# Designing a minibinder for an archaeal ArsR-type protein

How does a small protein grip a surface crowded with charge? This site on an HTH arsR-type domain-containing protein from Thermoplasmatales mixes arginine, lysine and glutamate with a few hydrophobic side chains. Charged groups are comfortable in water, so a binder that covers them must offer suitable partners in return.

Target sequence: MVLKDLSSKVNVLFKEIDESLDTVRRHLSIVQTLLKDQPAGIIKISKLTGLAEHKIRYSLRILEKDGIIIPSKEGAMLSPDFIEDKNGIVEESSKIMQKCIELNDEIRKSFTGKK

The starting minibinder, 94 residues long: MNKYGLSPEELEGMKEDLERLKRIVANGDDEAAKAYFDWLMNVLYHDDREALEAFARIVAEYGDERLIRFFLKYFEDNPEERAHYERIIEEARR

Predicted starting complex, target first:
């Protein structure tokens, strides 16, 4: 029980980033579905991704606000502007990866035996 | 579950959708309000009848007469669907 309690406190340190990565993976899954099979509404996206409808709605709200998707009569479509600038997403992902590498270095210095 | 049959997260999302529509309408931009409502109906609630019925009840309880008019106008070319949602809205407002 003590190890479980300590693990729960350590899990709190990383819970937000872990949940954020799940959210990003969900957004990406929807974008990938639209790349192949747009237009798509809620039910079609759910069938193709296996995601629950309310989670897809959450992601679609964010993707629409950011201008990544636009509506059509048959469902969501990727914005032409987003498609034209898709290389910028790869660059942003690389910057996030660098932040994770730096965080990992700090954790390793703190917890793997120096001092 | 709440009285709409939604999880807390689903209810909060639908209230957020309504509140955004209310803000656009309050700004006096009817074209933006119609465009945002079309997004809700053609994408977020498309093909999901139970979610759309729950949203209609939320519009009835938290919306105003203009938002109800926008909602029902979406069905103007489908009298059976318009009557269905009109009934849901009237029942929720009692």
């Amino acid at each position: 029980m003590v190890l479980k309690d300590l693990s729960s406190k350590v899990n709190v340190l990383f819970k937000e980033i872990d949940e954020s990565l799940d959210t990003v993976r969900r957004h990406l899954s929807i974008v990938q579905t639209l790349l192949k099979d747009q237009p798509a509404g809620i039910i079609k996206i759910s069938k193709l991704t296996g995601l629950a409808e309310h989670k897809i709605r959450y992601s679609l709200r964010i993707l629409e606000k950011d201008g990544i998707i636009i509506p059509s009569k048959e469902g969501a479509m990727l914005s032409p502007d987003f498609i034209e600038d898709k290389n910028g997403i790869v660059e942003e992902s690389s910057k996030i990866m660098q932040k994770c590498i730096e965080l990992n270095d700090e954790i390793r210095k703190s917890f793997t035996g120096k001092k | 579950m709440n009285k709409y049959g939604l999880s807390p997260e689903e209810l909060e999302g639908m209230k957020e959708d309504l509140e955004r529509l209310k803000r656009i309408v309050a700004n006096g931009d009817d074209e933006a309000a119609k465009a945002y409502f079309d997004w809700l109906m053609n994408v977020l609630y498309h093909d999901d009848r139970e979610a759309l019925e729950a949203f209609a009840r939320i519009v009835a309880e938290y919306g105003d007469e203009r938002l109800i008019r926008f909602f029902l106008k979406y069905f103007e070319d489908n009298p059976e669907e318009r009557a269905h949602y009109e009934r849901i809205i009237e029942e929720a407002r009692r």

All structures here are computer models, and the binding effects are predicted from them rather than measured. Each step applies two binder edits to the baseline, the best design so far.

## R20->L and Y45->H

Binder R20, in helix 1, forms a salt bridge with target E64, while Y45, in helix 2, rests against target R57. What happens with leucine and histidine in their places?

Predicted binding is much weaker, and the baseline stays. The variant has no reliable bound arrangement, but leucine cannot form a salt bridge and histidine offers a smaller ring, so either may contribute.

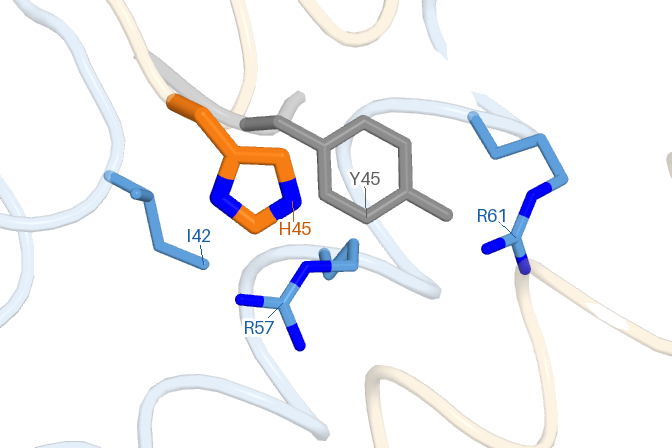
Y45->H near target I42, R57 and R61, with the old side chain gray, the new one orange and target residues blue. In every panel, a dashed line is a polar contact in that particular model; the description keeps to bonds found in a majority of the models.

## E16->F and Y45->D

Binder E16, in helix 1, pairs with target K65. How does phenylalanine fare there, with aspartate replacing the Y45 ring beside target R57?

The pair is expected to hurt badly and is dropped. Its placement is uncertain; any attraction between aspartate and arginine presumably fails to repay the lost bridge and ring.

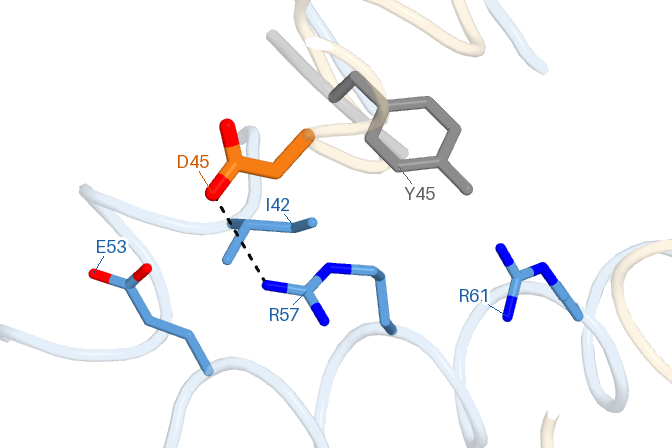
Y45->D with target I42, E53, R57 and R61.

## E10->T and R20->W

In helix 1, binder E10 lies against target H54, and R20 pairs with target E64. Do threonine and tryptophan suit these spots?

Predicted affinity decreases, so neither is kept. The new contacts cannot be trusted, though a shorter reach at position 10 or the missing charge at 20 could be responsible.

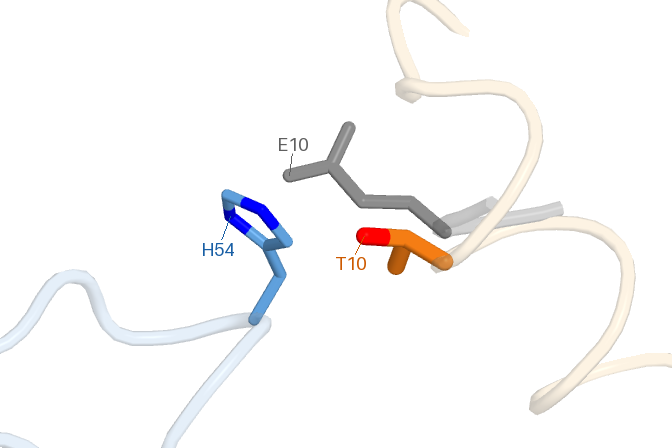
E10->T beside target H54, with the variant laid onto the baseline's pose.

## E10->K and D17->N

Binder D17, also in helix 1, forms a salt bridge with target R61. What if it becomes asparagine while E10, next to target H54, becomes lysine?

This is predicted to impair binding severely, leaving the baseline unchanged. No convincing complex emerges. Removing two acids and adding a base probably suits this arginine-bearing surface poorly.

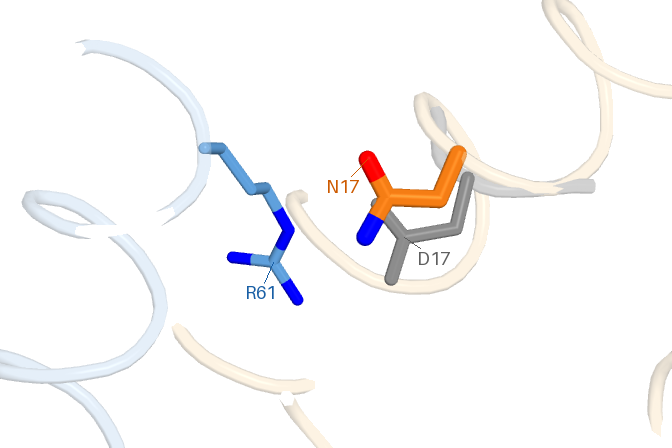
D17->N beside target R61, overlaid on the baseline's pose.

## S7->P and A51->S

Binder S7 sits in a loop without a steady target partner, and A51, in helix 3, only grazes target R57. What do proline and serine do here?

Predicted binding is stronger, and both edits enter the baseline. P7 rests on target H54, and S51 hydrogen-bonds to R57. Binder E9 gains contact with target H54 and a salt bridge to K55, while binder E10 pairs with R57 and binder L44 stops packing against it. Proline may steady the approach to helix 1, but its effect cannot be separated from serine's.

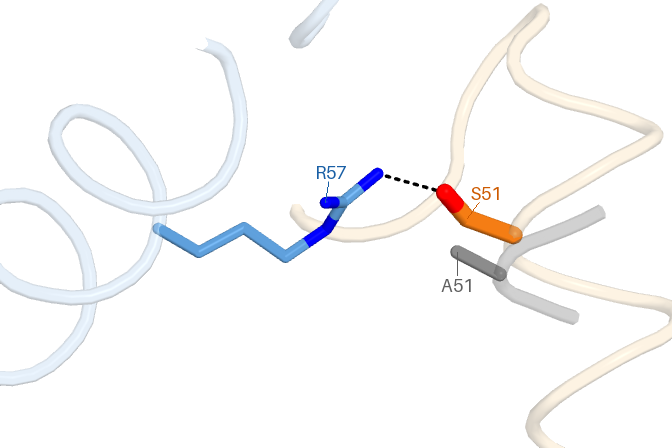
A51->S beside target R57.

## W39->Q and H46->F

Binder W39, in helix 2, spreads across target L60, E64, I69 and P71, and loop residue H46 touches target G41. What follows from glutamine at 39 and phenylalanine at 46?

Predicted affinity decreases sharply, and the baseline holds. Both edits reshape the contact surface, but without a dependable model of the complex, neither can be singled out.

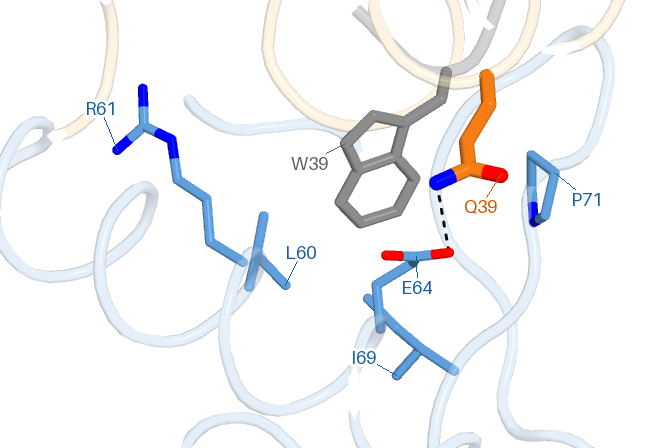
W39->Q with target L60, R61, E64, I69 and P71.

## P7->L and G13->N

Binder P7 touches target H54, while G13, in helix 1, just reaches target R61. How do leucine and asparagine compare?

They are expected to hurt greatly and are set aside. The binding geometry is unresolved. Leucine may loosen the loop, or asparagine may crowd R61.

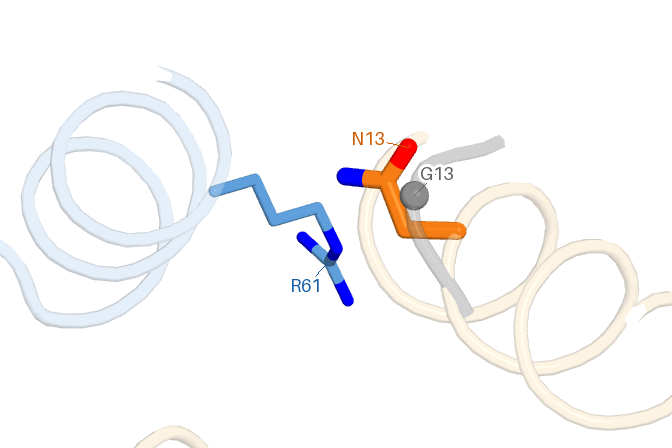
G13->N beside target R61.

## W39->Q and S51->G

Binder W39 still covers target L60, E64, I69 and P71. What if glutamine at 39 now comes with glycine in place of S51, which hydrogen-bonds to target R57?

The combination is predicted to improve binding and becomes the baseline. Q39 touches only P71, and G51 scarcely reaches R57. Binder L44 regains its packing on R57, and binder D47 meets target G41 and hydrogen-bonds to the I42 backbone. Meanwhile, binder V43 loses contacts with target I42, G75 and A76. Smaller side chains may let the binder settle differently. Since W39->Q also appears in a losing pair, the accompanying edit evidently matters.

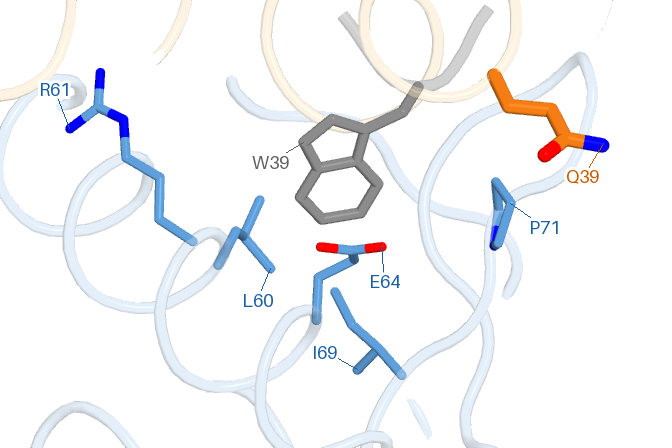
W39->Q among target L60, R61, E64, I69 and P71.

## G13->L and H46->F

Binder G13 now hydrogen-bonds through its backbone to target R61, and H46 lies against target E74. Are leucine and phenylalanine a match for these positions?

Predicted binding is far weaker, so the baseline stands. With no trustworthy pose, crowding of R61 by leucine is only a plausible guess.

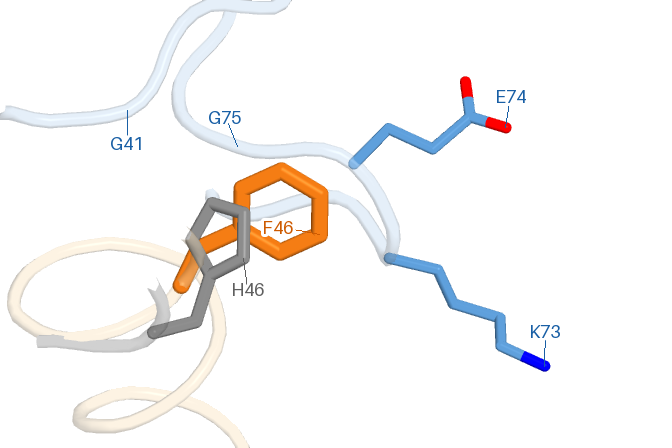
H46->F with target G41, K73, E74 and G75.

## H46->F and N78->D

Binder loop residue N78 has no lasting target contact. What happens when it becomes aspartate and H46, beside target E74, becomes phenylalanine?

A large decrease in predicted affinity rules out the pair. The variant cannot be placed with confidence, and the contacts do not explain the result.

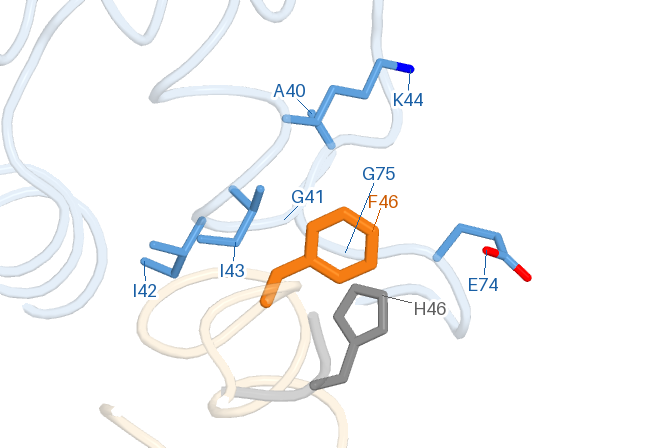
H46->F near target G41, I42, I43, E74 and G75, superimposed on the baseline's pose.

## Y36->K and H46->F

Binder Y36, in helix 2, also lacks a steady target partner. How does lysine there combine with phenylalanine replacing H46 against target E74?

Together they are expected to help, and both are carried forward. F46 lies against target K73 as well as E74, plausibly using the hydrocarbon stems of those side chains. Binder N42 gains a hydrogen bond to the backbone of target S72, and binder R20 leans on target K65. K36 makes no steady contact, so why this pairing differs from the earlier ones with F46 is unclear.

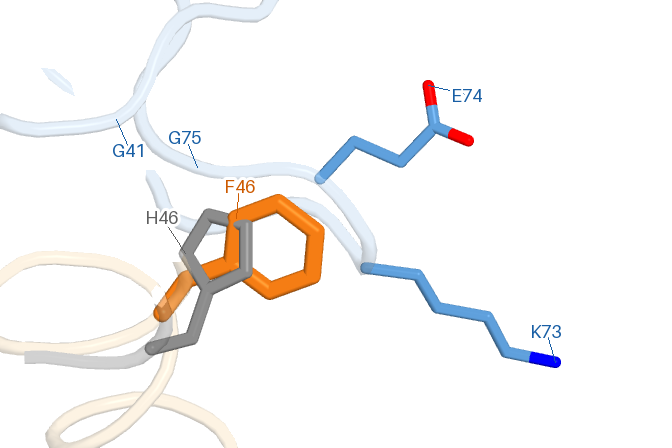
H46->F beside target G41, K73, E74 and G75.

## E10->Q and Y45->I

Binder E10 now touches target H54 and bridges to R57 and R61, while binder Y45 rests on R57. What do glutamine and isoleucine bring?

They are predicted to impair binding strongly and are discarded. No clear docking emerges, but losing both a charge and a flat ring likely leaves the arginines less well partnered.

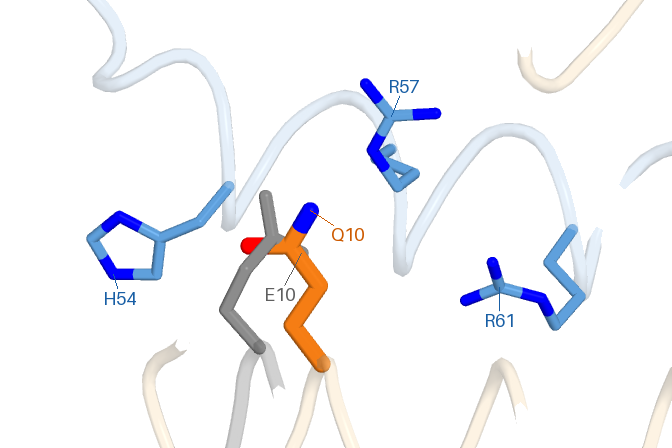
E10->Q with target H54, R57 and R61.

## G13->S and L44->N

Binder L44, in helix 2, nestles among target R57, L60 and R61, and its backbone hydrogen-bonds to R57. What if it becomes asparagine while G13, whose backbone bonds to R61, becomes serine?

Predicted binding is much weaker, and the baseline is retained. Both backbone bonds survive, but N44 packs only against R57. Binder E10 and E16 lose their bridges to target R61 and K65, and binder P7 leaves target H54. Like charges also approach: binder R20 nears target R61, and binder D48 nears target E53. Losing leucine's hydrophobic fit may shift the whole interface, though serine could contribute.

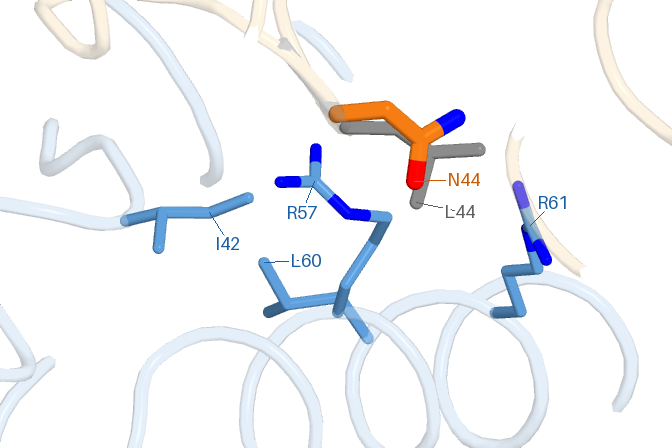
L44->N with target I42, R57, L60 and R61.

## E9->R and E10->W

In helix 1, binder E9 hydrogen-bonds to target H54 and pairs with K55, while binder E10 bridges target R57 and R61. How do arginine and tryptophan perform instead?

Predicted affinity decreases steeply, so neither stays. W10 spreads over target H54, R57, Y58 and R61, but R9 only brushes Y58, and binder P7 and N42 lose contacts. Broader packing apparently cannot replace the salt bridges.

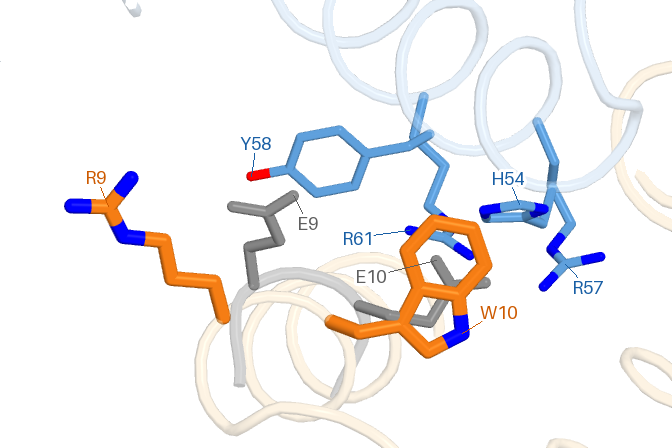
E9->R and E10->W with target H54, R57, Y58 and R61, the old binder laid onto the new pose.

## D48->H and G51->Q

Binder loop residue D48 touches target I42 and I43 and pairs with R57, which binder G51 hardly reaches. What is the effect of histidine and glutamine?

The edits are expected to hurt considerably and are not adopted. The bound structure is uncertain; the lost negative charge or the extra bulk near R57 may be the cause.

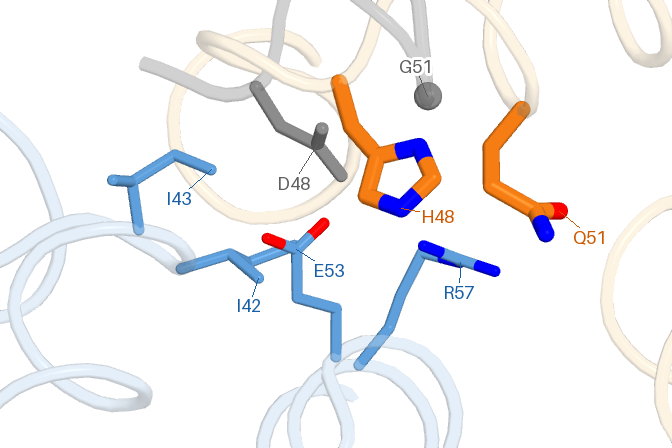
D48->H and G51->Q with target I42, I43, E53 and R57.

## M14->E and L44->W

Binder M14, in helix 1, skims target R57 and R61, while L44 contacts both and target L60. What comes of glutamate at 14 and tryptophan at 44?

Predicted binding is far weaker, and the baseline remains. E14 bridges to R57 and binder K36 to target E64, but W44 misses L60, and binder E10 and G13 lose their bonds to R61. The bulky ring may disturb more than the new bridges repay.

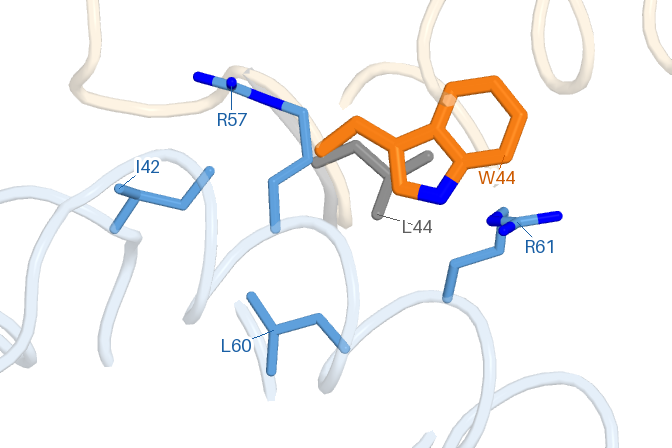
L44->W with target I42, R57, L60 and R61.

## P7->N and D48->I

Binder P7 meets target H54, and D48 lies on target I42 and I43 while bridging to R57. Do asparagine and isoleucine fit these loops?

The pair is predicted to impair binding greatly and is rejected. No pose is dependable, but a looser loop or the missing salt bridge could account for the loss.

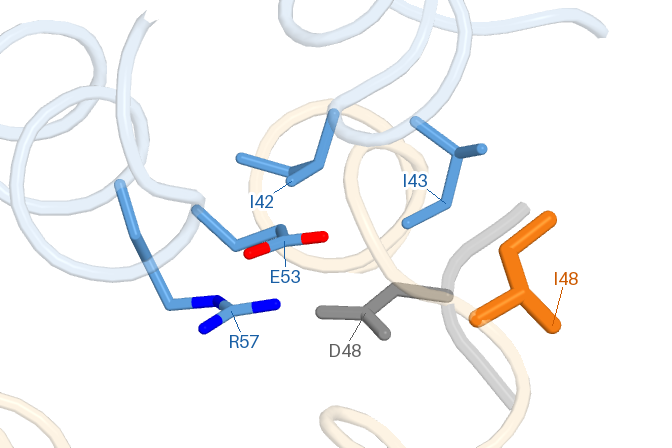
D48->I near target I42, I43, E53 and R57, overlaid on the baseline's pose.

## The resulting design

The best design carries S7->P, Y36->K, W39->Q, H46->F and A51->G, the last by way of serine. Its predicted binding is much stronger than that of the start, and its interface is modelled with confidence.

Final sequence: MNKYGLPPEELEGMKEDLERLKRIVANGDDEAAKAKFDQLMNVLYFDDREGLEAFARIVAEYGDERLIRFFLKYFEDNPEERAHYERIIEEARR

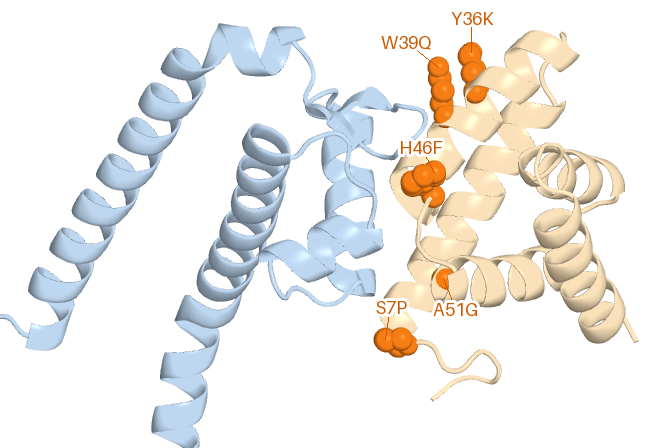
The final complex, with the target pale blue, the binder pale orange and side chains that differ from the start as orange spheres.

## What the predictions favor

Because the edits come in pairs, lessons about single positions are inferences. The clearest is to place acids opposite the target's basic helix. Binder E9 pairs with target K55, E10 with R57 and R61, D17 with R61, E16 with K65, and D48 with R57. Binder R20 supplies the reverse pairing with target E64.

Among these charges, the predictions favor a medium-sized hydrophobic side chain at binder position 44, where leucine reaches target L60, and tyrosine at 45 against target R57. Binder N42 and D47 provide polar groups that hydrogen-bond to the target backbone, at S72 and from I42 to K44 respectively. Proline at binder position 7 and glycine at 13 appear to suit their places beside target H54 and R61. Binder Q39 and F46 are favored only in certain combinations, here alongside K36 and G51.

The predictions argue against removing or reversing the paired charges, adding a side chain at binder position 13, or making position 44 polar or bulky, even when the edits create new contacts.